# Mutating a minibinder against a bacterial response regulator

The target is a response regulator from Bacilli, and the sequence used may be a single domain of it. The binding site is a largely hydrophobic surface of helices and loops near its C-terminus.

Target sequence: MSKLINVLIADDHSVVRSGLTSVINKMPNFKVIFEAENGTEAFMGVEKNDIDIVVMDLSMPPGENGLVTTKRLHAKYPKVAILILSMHDEQEYIDAAIHNGALGYVLKNSPDSELIRGIKTVAAGKVFIDVNITLNQSDLDEMDSNQANAELYTYETLSKREREVLPLIALGYSNKELAAKLFITTKTVEAHKANIMRKLGLTTHVELVYYAVHHHLIEF

Starting binder, a helical protein of 68 residues: SRLEARKARFERFLASLLPGFRDEVRELMRRTRSPRYFRRVVRSFQRAISAGESLEAIARLLRRWLAQ

A model of the two together, with the target as the first chain:
């Protein structure tokens, strides 16, 4: 018996649809087998193909709203899991989607990882609500005390000056800009950067930026 | 203003991370007119980066924001 899960994507933006197709097709056992530009095409695609999951955009003008399409699909094909993909983070939209039979709701501006988790979750028959919606309504300062232990250990190996330099490097300041801001030479900036990289076990600038973001070392 | 200073820091950060997308980053910041919307933008990218997503995935995320 095949473990392949057949996915239909309904979105009226071709670039977004192509990107989503690429992400989903890289998932083990998932394949996009139909792409629709509107609700009518999505409904017909489910009728004529063996679709397990529909990824449904709410706004696909001209034509019916994705919430209406969701209601119609769920009424006729209740075994098809419907995952909403939307720019709307207002509770009213989420409530309407769930009421109309959607099993999940993911923001279009969420990372690829959130979409992947959403698709896996609804494929398993479970409800999925994008965590970014939850985080918008909760205090982010309560995030992840377990990472604080690792951050405390490695961050404490940096000198006082290195702790000043690290966030500025991560924010994108050039060596010349840092030298000017800190009243030191560019050679001294380079030495600080090399020491930071060595102490943190990092080899590339991108790794340093990712380290800084992951450990909450910079603010915007 | 406070928002404009924050937008400038984020623009510098993101454009430095994605140097081939400087115009796109600037456009996203130009469209970002409220503190609430700015926070949503920043959180979106912070979550992707914290999850260890590739620069290609970060660029796809930028395009999704701009397709709004």
């Amino acid at each position: 018996m095949s473990k392949l899960i057949n996915v239909l994507i309904a979105d009226d933006h071709s670039v977004v649809r192509s990107g989503l197709t690429s992400v989903i097709n890289k998932m083990p056992n998932f394949k996009v087998i139909f792409e629709a530009e509107n609700g009518t095409e999505a409904f017909m695609g489910v009728e004529k193909n063996d679709i397990d999951i529909v990824v449904m955009d709410l706004s696909m003008p001209p034509g019916e709203n994705g919430l209406v399409t969701t209601k119609r699909l769920h009424a006729k094909y209740p075994k098809v899991a419907i995952l909403i993909l939307s720019m709307h983070d207002e509770q009213e939209y989420i409530d309407a989607a769930i009421h109309n039979g959607a099993l999940g709701y993911v923001l279009k501006n969420s990372p690829d990882s959130e979409l992947i988790r959403g698709i896996k979750t609804v494929a398993a028959g479970k409800v999925f609500i994008d965590v970014n919606i939850t985080l918008n309504q909760s205090d982010l300062d309560e995030m992840d005390s377990n990472q604080a232990n690792a951050e405390l250990y490695t961050y404490e190996t940096l000198s006082k000056r290195e702790r000043e330099v690290l966030p500025l490097i991560a924010l994108g300041y050039s060596n010349k800009e840092l030298a000017a801001k800190l009243f030191i030479t560019t050679k001294t900036v380079e030495a600080h950067k090399a020491n930071i990289m060595r102490k943190l076990g990092l080899t590339t600038h991108v790794e340093l930026v990712y380290y800084a973001v992951h450990h909450h070392l910079i603010e915007f | 203003s406070r928002l404009e200073a924050r937008k400038a820091r984020f623009e510098r950060f993101l454009a430095s991370l994605l140097p081939g997308f400087r115009d796109e980053v600037r456009e996203l910041m130009r469209r970002t007119r409220s503190p609430r919307y700015f926070r949503r933008v920043v959180r979106s990218f912070q979550r992707a980066i914290s999850a260890g997503e590739s620069l290609e995935a970060i660029a796809r995320l930028l395009r999704r924001w701009l397709a709004q």

All structures and outcomes here come from computer prediction, and real binding may differ.

The site includes the target's Leu171 to Tyr173, Glu177, a helical face from Val206 to His214, and Ile218 to Phe220. Each candidate carries the binder mutations in its heading and is compared with the running best, initially the starting binder.

## Alanine 5 to glutamate, leucine 18 to glutamate

Neither the binder's Ala5, in helix 1, nor Leu18, in a loop, touches the target steadily. The modelled interaction is about as strong as before. The glutamates find no partners either, which probably explains the tolerance. The starting binder remains the running best.

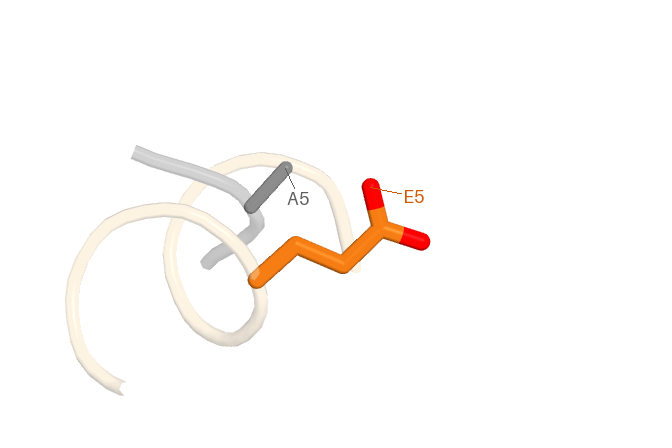
Alanine 5 to glutamate, with the old side chain gray and the new one orange; target residues would be blue, but none is close enough. Here and below, any dashes link polar atoms that lie close in one sampled model; the discussion ignores those that don't recur across predictions.

## Glutamate 53 to lysine, arginine 60 to proline

The binder's loop residue Glu53 hydrogen-bonds to the target's Asp112, Ser113 and Tyr210, while Arg60 in helix 4 forms a salt bridge with Asp112. The modelled interface deteriorates sharply, and no reliable binding arrangement emerges. Proline lacks a backbone NH and may disrupt the helix. Both mutations are dropped.

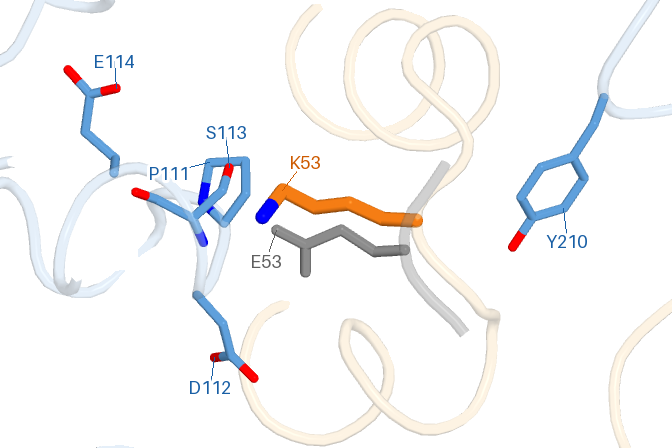
Glutamate 53 to lysine, overlaid on the earlier pose near target Asp112, Ser113 and Tyr210.

## Arginine 40 to glutamine, serine 50 to tyrosine, alanine 67 to lysine

In binder helix 3, Arg40 pairs with the target's Asp89 and the Ser50 backbone bonds to His214. In helix 4, the Ala67 backbone bonds to target His13. Predicted binding is essentially unchanged. Tyr50 rests against His214, while Gln40 and Lys67 only graze the target, so the lost polar contacts seem dispensable. Nothing is kept.

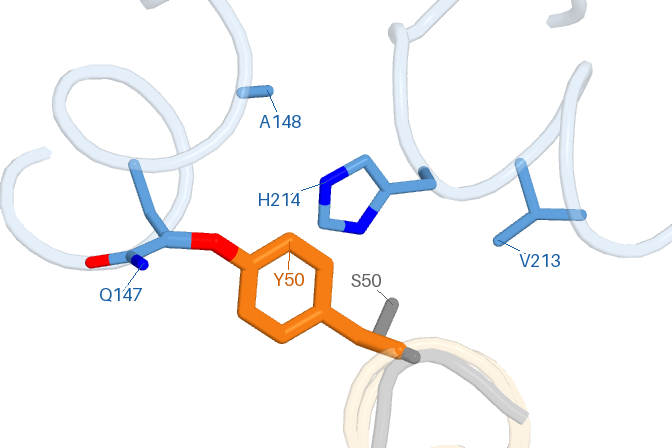
Serine 50 to tyrosine, beside target Val213 and His214.

## Arginine 40 to alanine, isoleucine 49 to glycine, serine 50 to leucine

Alongside the polar contacts of Arg40 and Ser50, the binder's Ile49, also in helix 3, packs against target Tyr210 and Val213. This candidate is predicted to bind much more weakly, has no dependable pose and is discarded. Positions 40 and 50 have just tolerated changes, so suspicion falls on glycine, which removes hydrophobic packing and loosens helices.

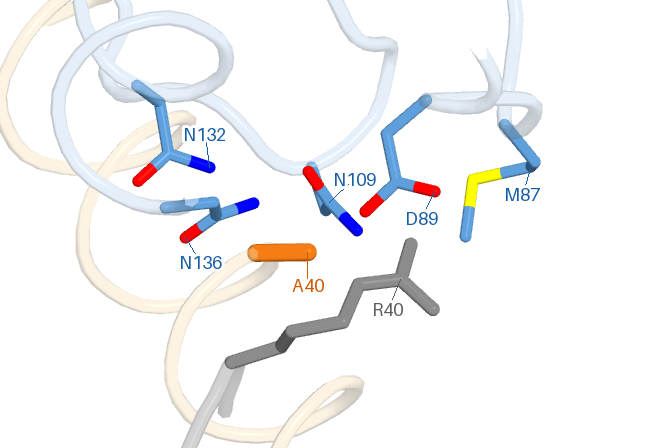
Arginine 40 to alanine, overlaid on the earlier pose near target Met87 and Asp89.

## Arginine 12 to tyrosine, isoleucine 49 to phenylalanine

Arg12, in binder helix 1, lies along target Leu171, Gly172 and Tyr173 and forms a salt bridge with Glu177. Ile49 covers Tyr210 and Val213. The modelled interaction gets far weaker, and the pair is dropped.

Tyr12 hydrogen-bonds to Gly172 and Glu177, and Phe49 keeps the isoleucine's partners. However, the binder's Phe13 loses its backbone bond to Leu171, and its Leu17 leaves Tyr210. Either new ring might disturb the fit.

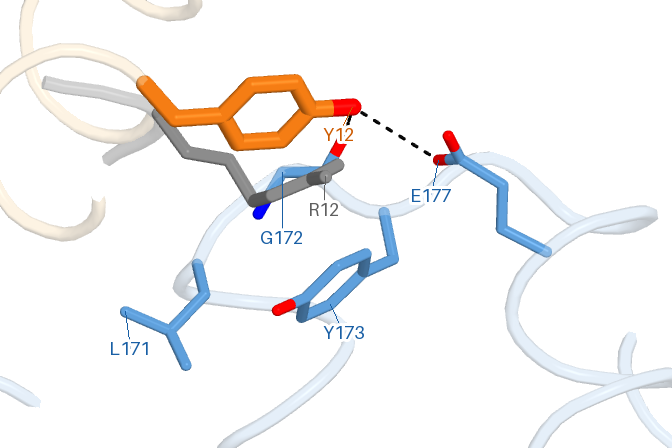
Arginine 12 to tyrosine, with target Leu171, Gly172, Tyr173 and Glu177.

## Valine 42 to leucine, arginine 47 to serine

Within binder helix 3, Val42 touches target Phe220 and Arg47 touches Asn132. The modelled interface deteriorates, so neither mutation stays. Ser47 has no steady partner. Leu42 still reaches Phe220, but the binder's Phe38 no longer does, perhaps crowded out by the longer side chain.

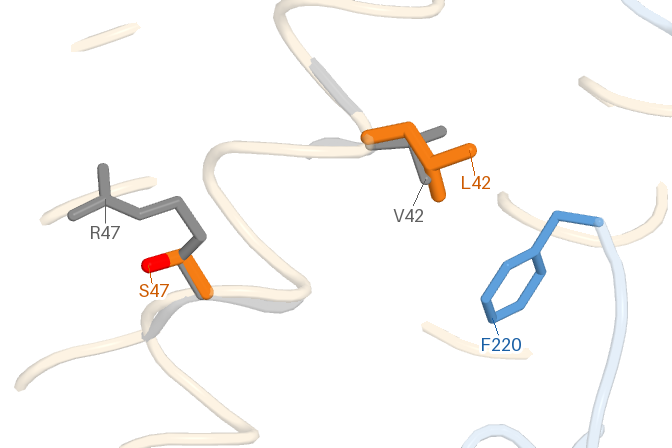
Arginine 47 to serine and valine 42 to leucine, with target Phe220 and the old binder overlaid on the new pose.

## Arginine 12 to tryptophan, glutamate 53 to lysine, serine 54 to tyrosine

The binder's Arg12 pairs with target Glu177, Glu53 bonds to Asp112, Ser113 and Tyr210, and loop residue Ser54 brushes Tyr210. The modelled interaction holds roughly steady, and the running best stands.

In a shifted pose, Trp12 bonds to Gly172, Lys53 keeps only the backbone bond to Tyr210, and Tyr54 makes little contact. Phe13 again loses its bond to Leu171. Since lysine 53 and an aromatic at 12 can be tolerated, proline 60 and phenylalanine 49 become likelier causes of the earlier losses.

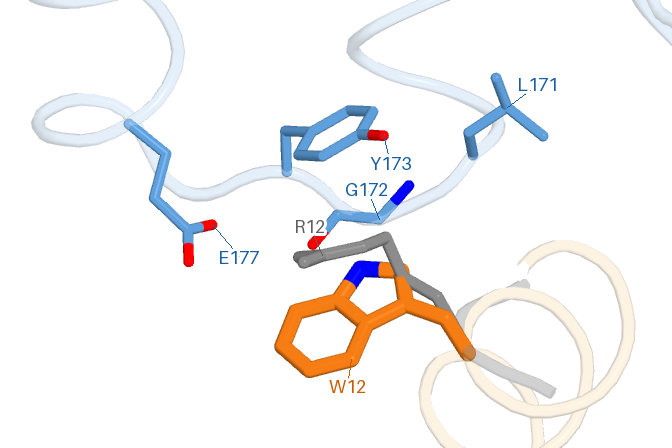
Arginine 12 to tryptophan, near target Gly172, Tyr173 and Glu177.

## Arginine 43 to glutamate, isoleucine 49 to glycine

Arg43, in binder helix 3, contacts target Leu135 and Asn136, while Ile49 sits on Tyr210 and Val213. Predicted binding is much weaker, with no trustworthy pose, and the candidate is set aside. The charge reversal may contribute, but glycine 49 has now accompanied this result twice.

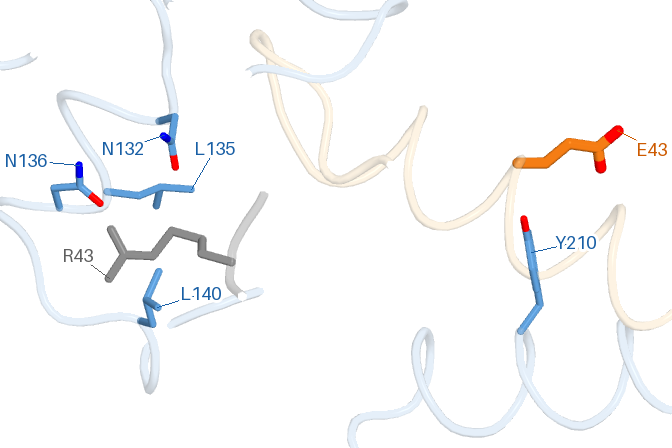
Arginine 43 to glutamate, overlaid on the earlier pose near target Leu135 and Asn136.

## Isoleucine 49 to arginine, glutamate 53 to arginine

Both binder residues contact target Tyr210, Ile49 by packing and Glu53 through its backbone. The modelled interface deteriorates severely, leaving the binder's placement uncertain. Position 53 has accepted a positive charge before, so the likelier problem is arginine 49 bringing charge onto a hydrophobic patch. Neither is kept.

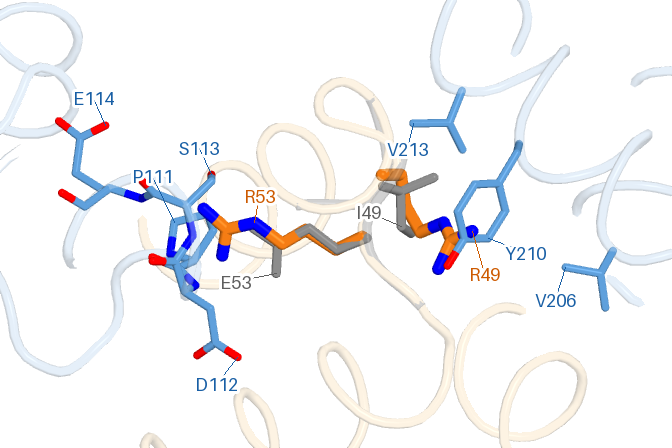
Isoleucine 49 and glutamate 53 to arginine, overlaid on the earlier pose near target Asp112, Tyr210 and Val213.

## Arginine 9 to lysine, serine 54 to proline

Arg9, in binder helix 1, only skims target Leu171, Glu219 and Phe220, and Ser54 skims Tyr210. The modelled interaction gets stronger, making this the running best.

Lys9 packs against Leu171 and Phe220 and hydrogen-bonds to the Glu219 backbone, plausibly using both its hydrocarbon stem and its charged tip. Pro54 adds little contact but may stiffen the loop. Their contributions cannot be separated.

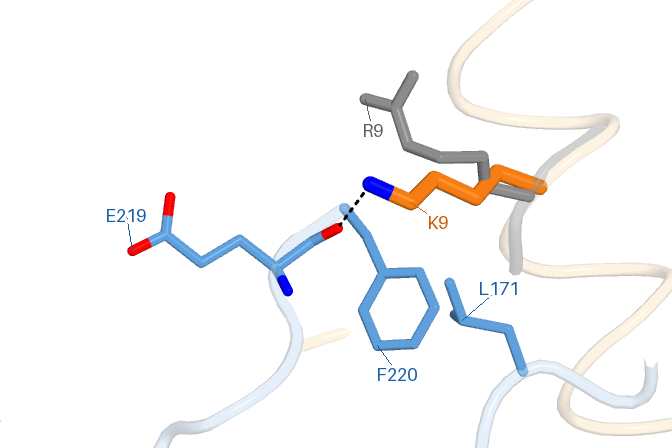
Arginine 9 to lysine, with target Leu171, Glu219 and Phe220.

## Serine 16 to alanine, tyrosine 37 to arginine

Ser16, in binder helix 1, lightly touches target Gly172 and His205, while Tyr37 in helix 3 has no steady partner. The modelled interface neither improves nor deteriorates appreciably. Ala16 grazes Gly172 and Arg37 stays unengaged, suggesting that both are peripheral. The running best is unchanged.

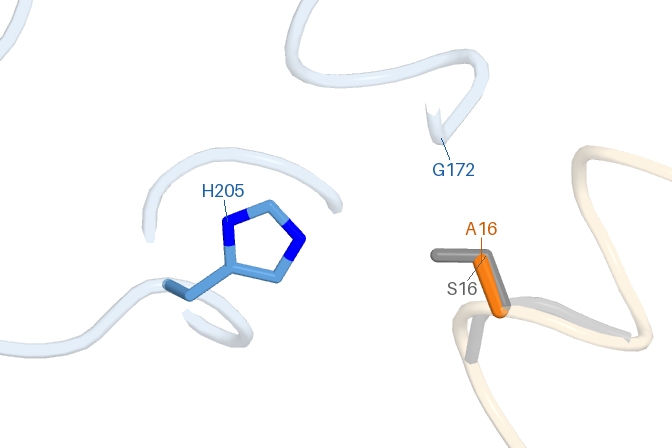
Serine 16 to alanine, near target Gly172 and His205.

## Leucine 17 to methionine, serine 50 to threonine

Leu17, in binder helix 1, packs on target Val209 and Tyr210, and Ser50 makes its backbone bond to His214. The candidate is predicted to bind more weakly and is dropped. Met17 keeps the same partners, while Thr50 loses the bond. Tyrosine 50 lost it too without penalty, so methionine's flexibility or threonine's poor fit to helices may matter more.

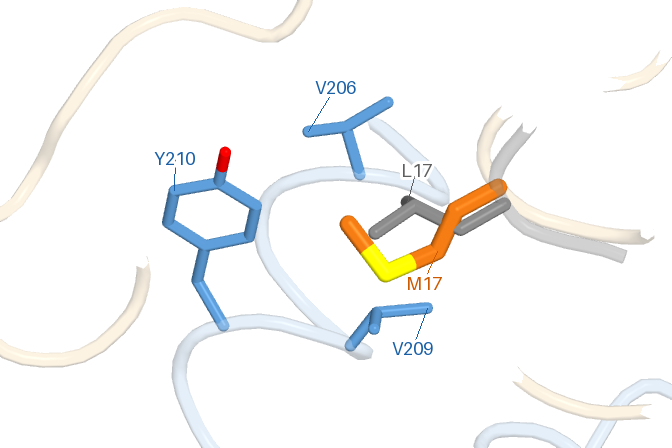
Leucine 17 to methionine, against target Val206, Val209 and Tyr210.

## Lysine 9 to phenylalanine, arginine 63 to tryptophan

The binder's Lys9 engages target Leu171, Glu219 and Phe220, and Arg63 in helix 4 touches Val15. The modelled interaction gets much weaker, so both mutations are discarded. Trp63 still touches Val15, but Phe9 makes only glancing contact and cannot donate the hydrogen bond to Glu219. A rigid ring probably suits this spot poorly.

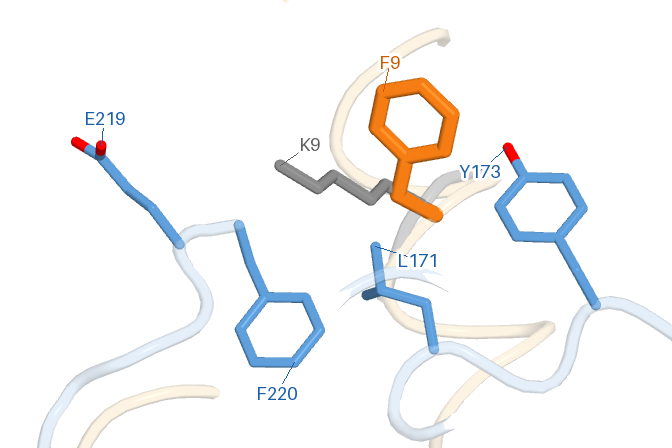
Lysine 9 to phenylalanine, near target Leu171, Tyr173, Glu219 and Phe220.

## Serine 16 to alanine, glutamine 46 to leucine, arginine 60 to alanine

The binder's Ser16 grazes target Gly172 and His205, and Gln46 in helix 3 now only brushes Val213, Ile218 and Phe220. Arg60 touches Gly19 and Val23 and pairs with Asp112, but lies near the positive Lys26. The modelled interface improves, and all three mutations enter the running best.

The pose shifts. Leu46 packs on Val213 and Phe220, Ala16 still grazes Gly172, and Ala60 has no steady contact. The binder's Ser50 gains a hydrogen bond to His214, while contacts with target Asn109 and Pro111 disappear. Matching a nonpolar side chain to a nonpolar surface is a plausible cause, though removing Arg60 may also help.

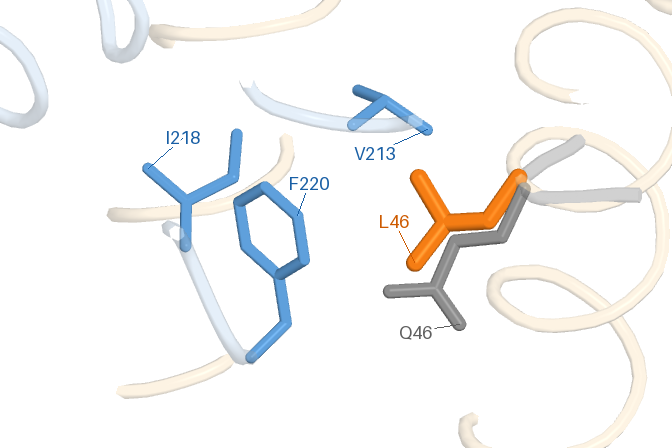
Glutamine 46 to leucine, with target Val213, Ile218 and Phe220.

## Arginine 6 to threonine, arginine 12 to aspartate, leucine 55 to methionine

In binder helix 1, Arg6 lies on target Phe220 and Arg12 pairs with Glu177. Leu55, in helix 4, covers Val206 and Tyr210. Predicted binding becomes far weaker, and the candidate is dropped.

Thr6 retains Phe220, Met55 keeps only Val206, and Asp12 loses all steady contact. The binder's Lys9 and Phe13 also lose their hydrogen bonds to the target. Repulsion between aspartate and Glu177 may be unseating helix 1.

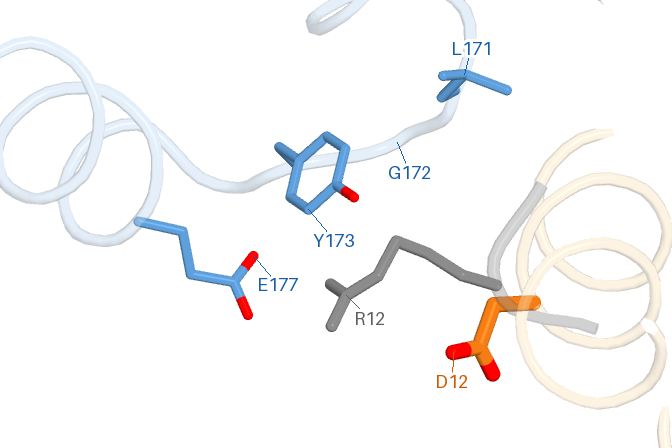
Arginine 12 to aspartate, near target Leu171, Gly172, Tyr173 and Glu177.

## Leucine 17 to phenylalanine, valine 42 to tyrosine, glycine 52 to valine

The binder's Leu17 contacts target Val206, Val209 and Tyr210, Val42 meets Phe220, and loop residue Gly52 brushes Tyr210. The modelled interface deteriorates greatly, and nothing carries forward. Phe17 and Tyr42 keep their partners, and Val52 packs on Tyr210, but the binder's Leu55 loses that ring. The added bulk may overfill a snug interface.

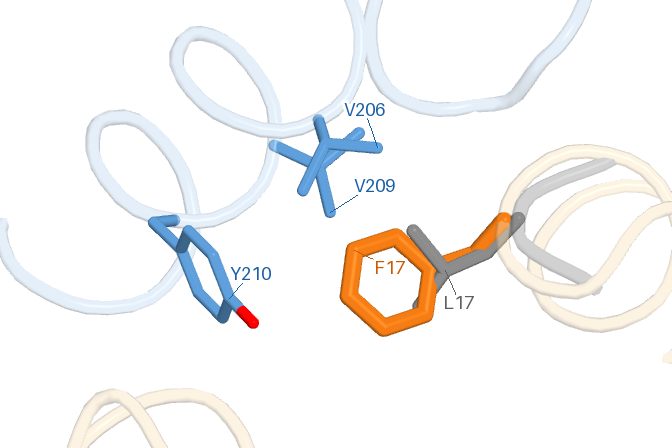
Leucine 17 to phenylalanine, against target Val206, Val209 and Tyr210.

## Phenylalanine 10 to tyrosine, proline 54 to alanine

Phe10, in binder helix 1, packs on target Phe220, and Pro54 skims Tyr210. The modelled interaction gets weaker, so the running best stays. Both replacements keep these contacts, but the pose shifts and the binder's Ser50 loses its added bond to His214. The contacts do not reveal which mutation is responsible.

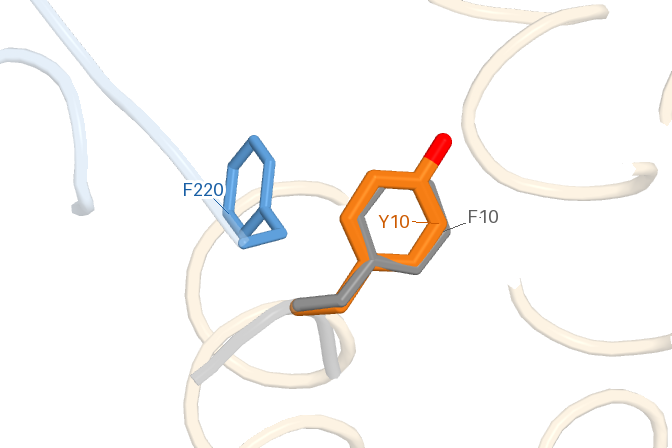
Phenylalanine 10 to tyrosine, beside target Phe220.

## The overall best design

The best design combines arginine 9 to lysine, serine 16 to alanine, glutamine 46 to leucine, serine 54 to proline and arginine 60 to alanine. It is predicted to bind much more tightly than the starting binder, with a confidently modelled interface.

Final sequence: SRLEARKAKFERFLAALLPGFRDEVRELMRRTRSPRYFRRVVRSFLRAISAGEPLEAIAALLRRWLAQ

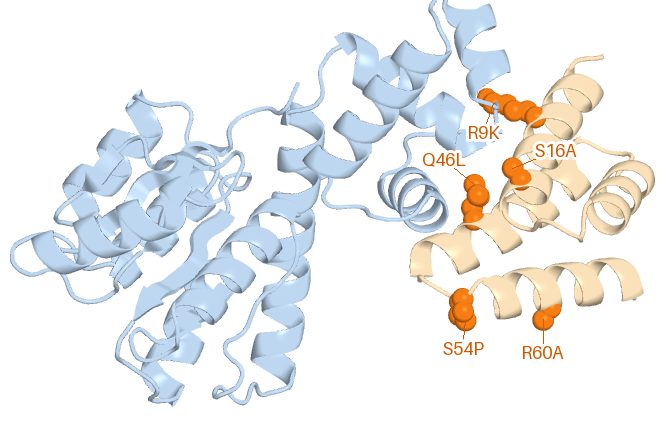
The final complex, with the target pale blue, the binder pale orange and side chains that differ from the start as orange spheres.

## What this target wants from a binder

The predictions favor close-fitting hydrophobic side chains. The binder's Phe13 spans the target's Leu171, Val209, Val213, Ile218 and Phe220. Binder residues Phe10, Phe38, Val42 and Leu46 gather around Phe220, joined by Arg6, while Leu17, Ile49 and Leu55 cover the helical face around Tyr210. Phe13 and Phe38 are never mutated, so their importance is inferred from contacts.

At the edges, the predictions favor lysine at binder position 9 to reach the Glu219 backbone, arginine or another hydrogen-bond donor at 12, serine at 50 beside His214, and possibly proline at 54. Contacts with target Asp89 and Asp112 appear dispensable.

They disfavor glycine, arginine or phenylalanine at binder position 49, extra bulk at 17 and 42, phenylalanine at 9, a negative charge facing Glu177, and proline within helix 4. Because the mutations all come in combinations, each preference remains an inference.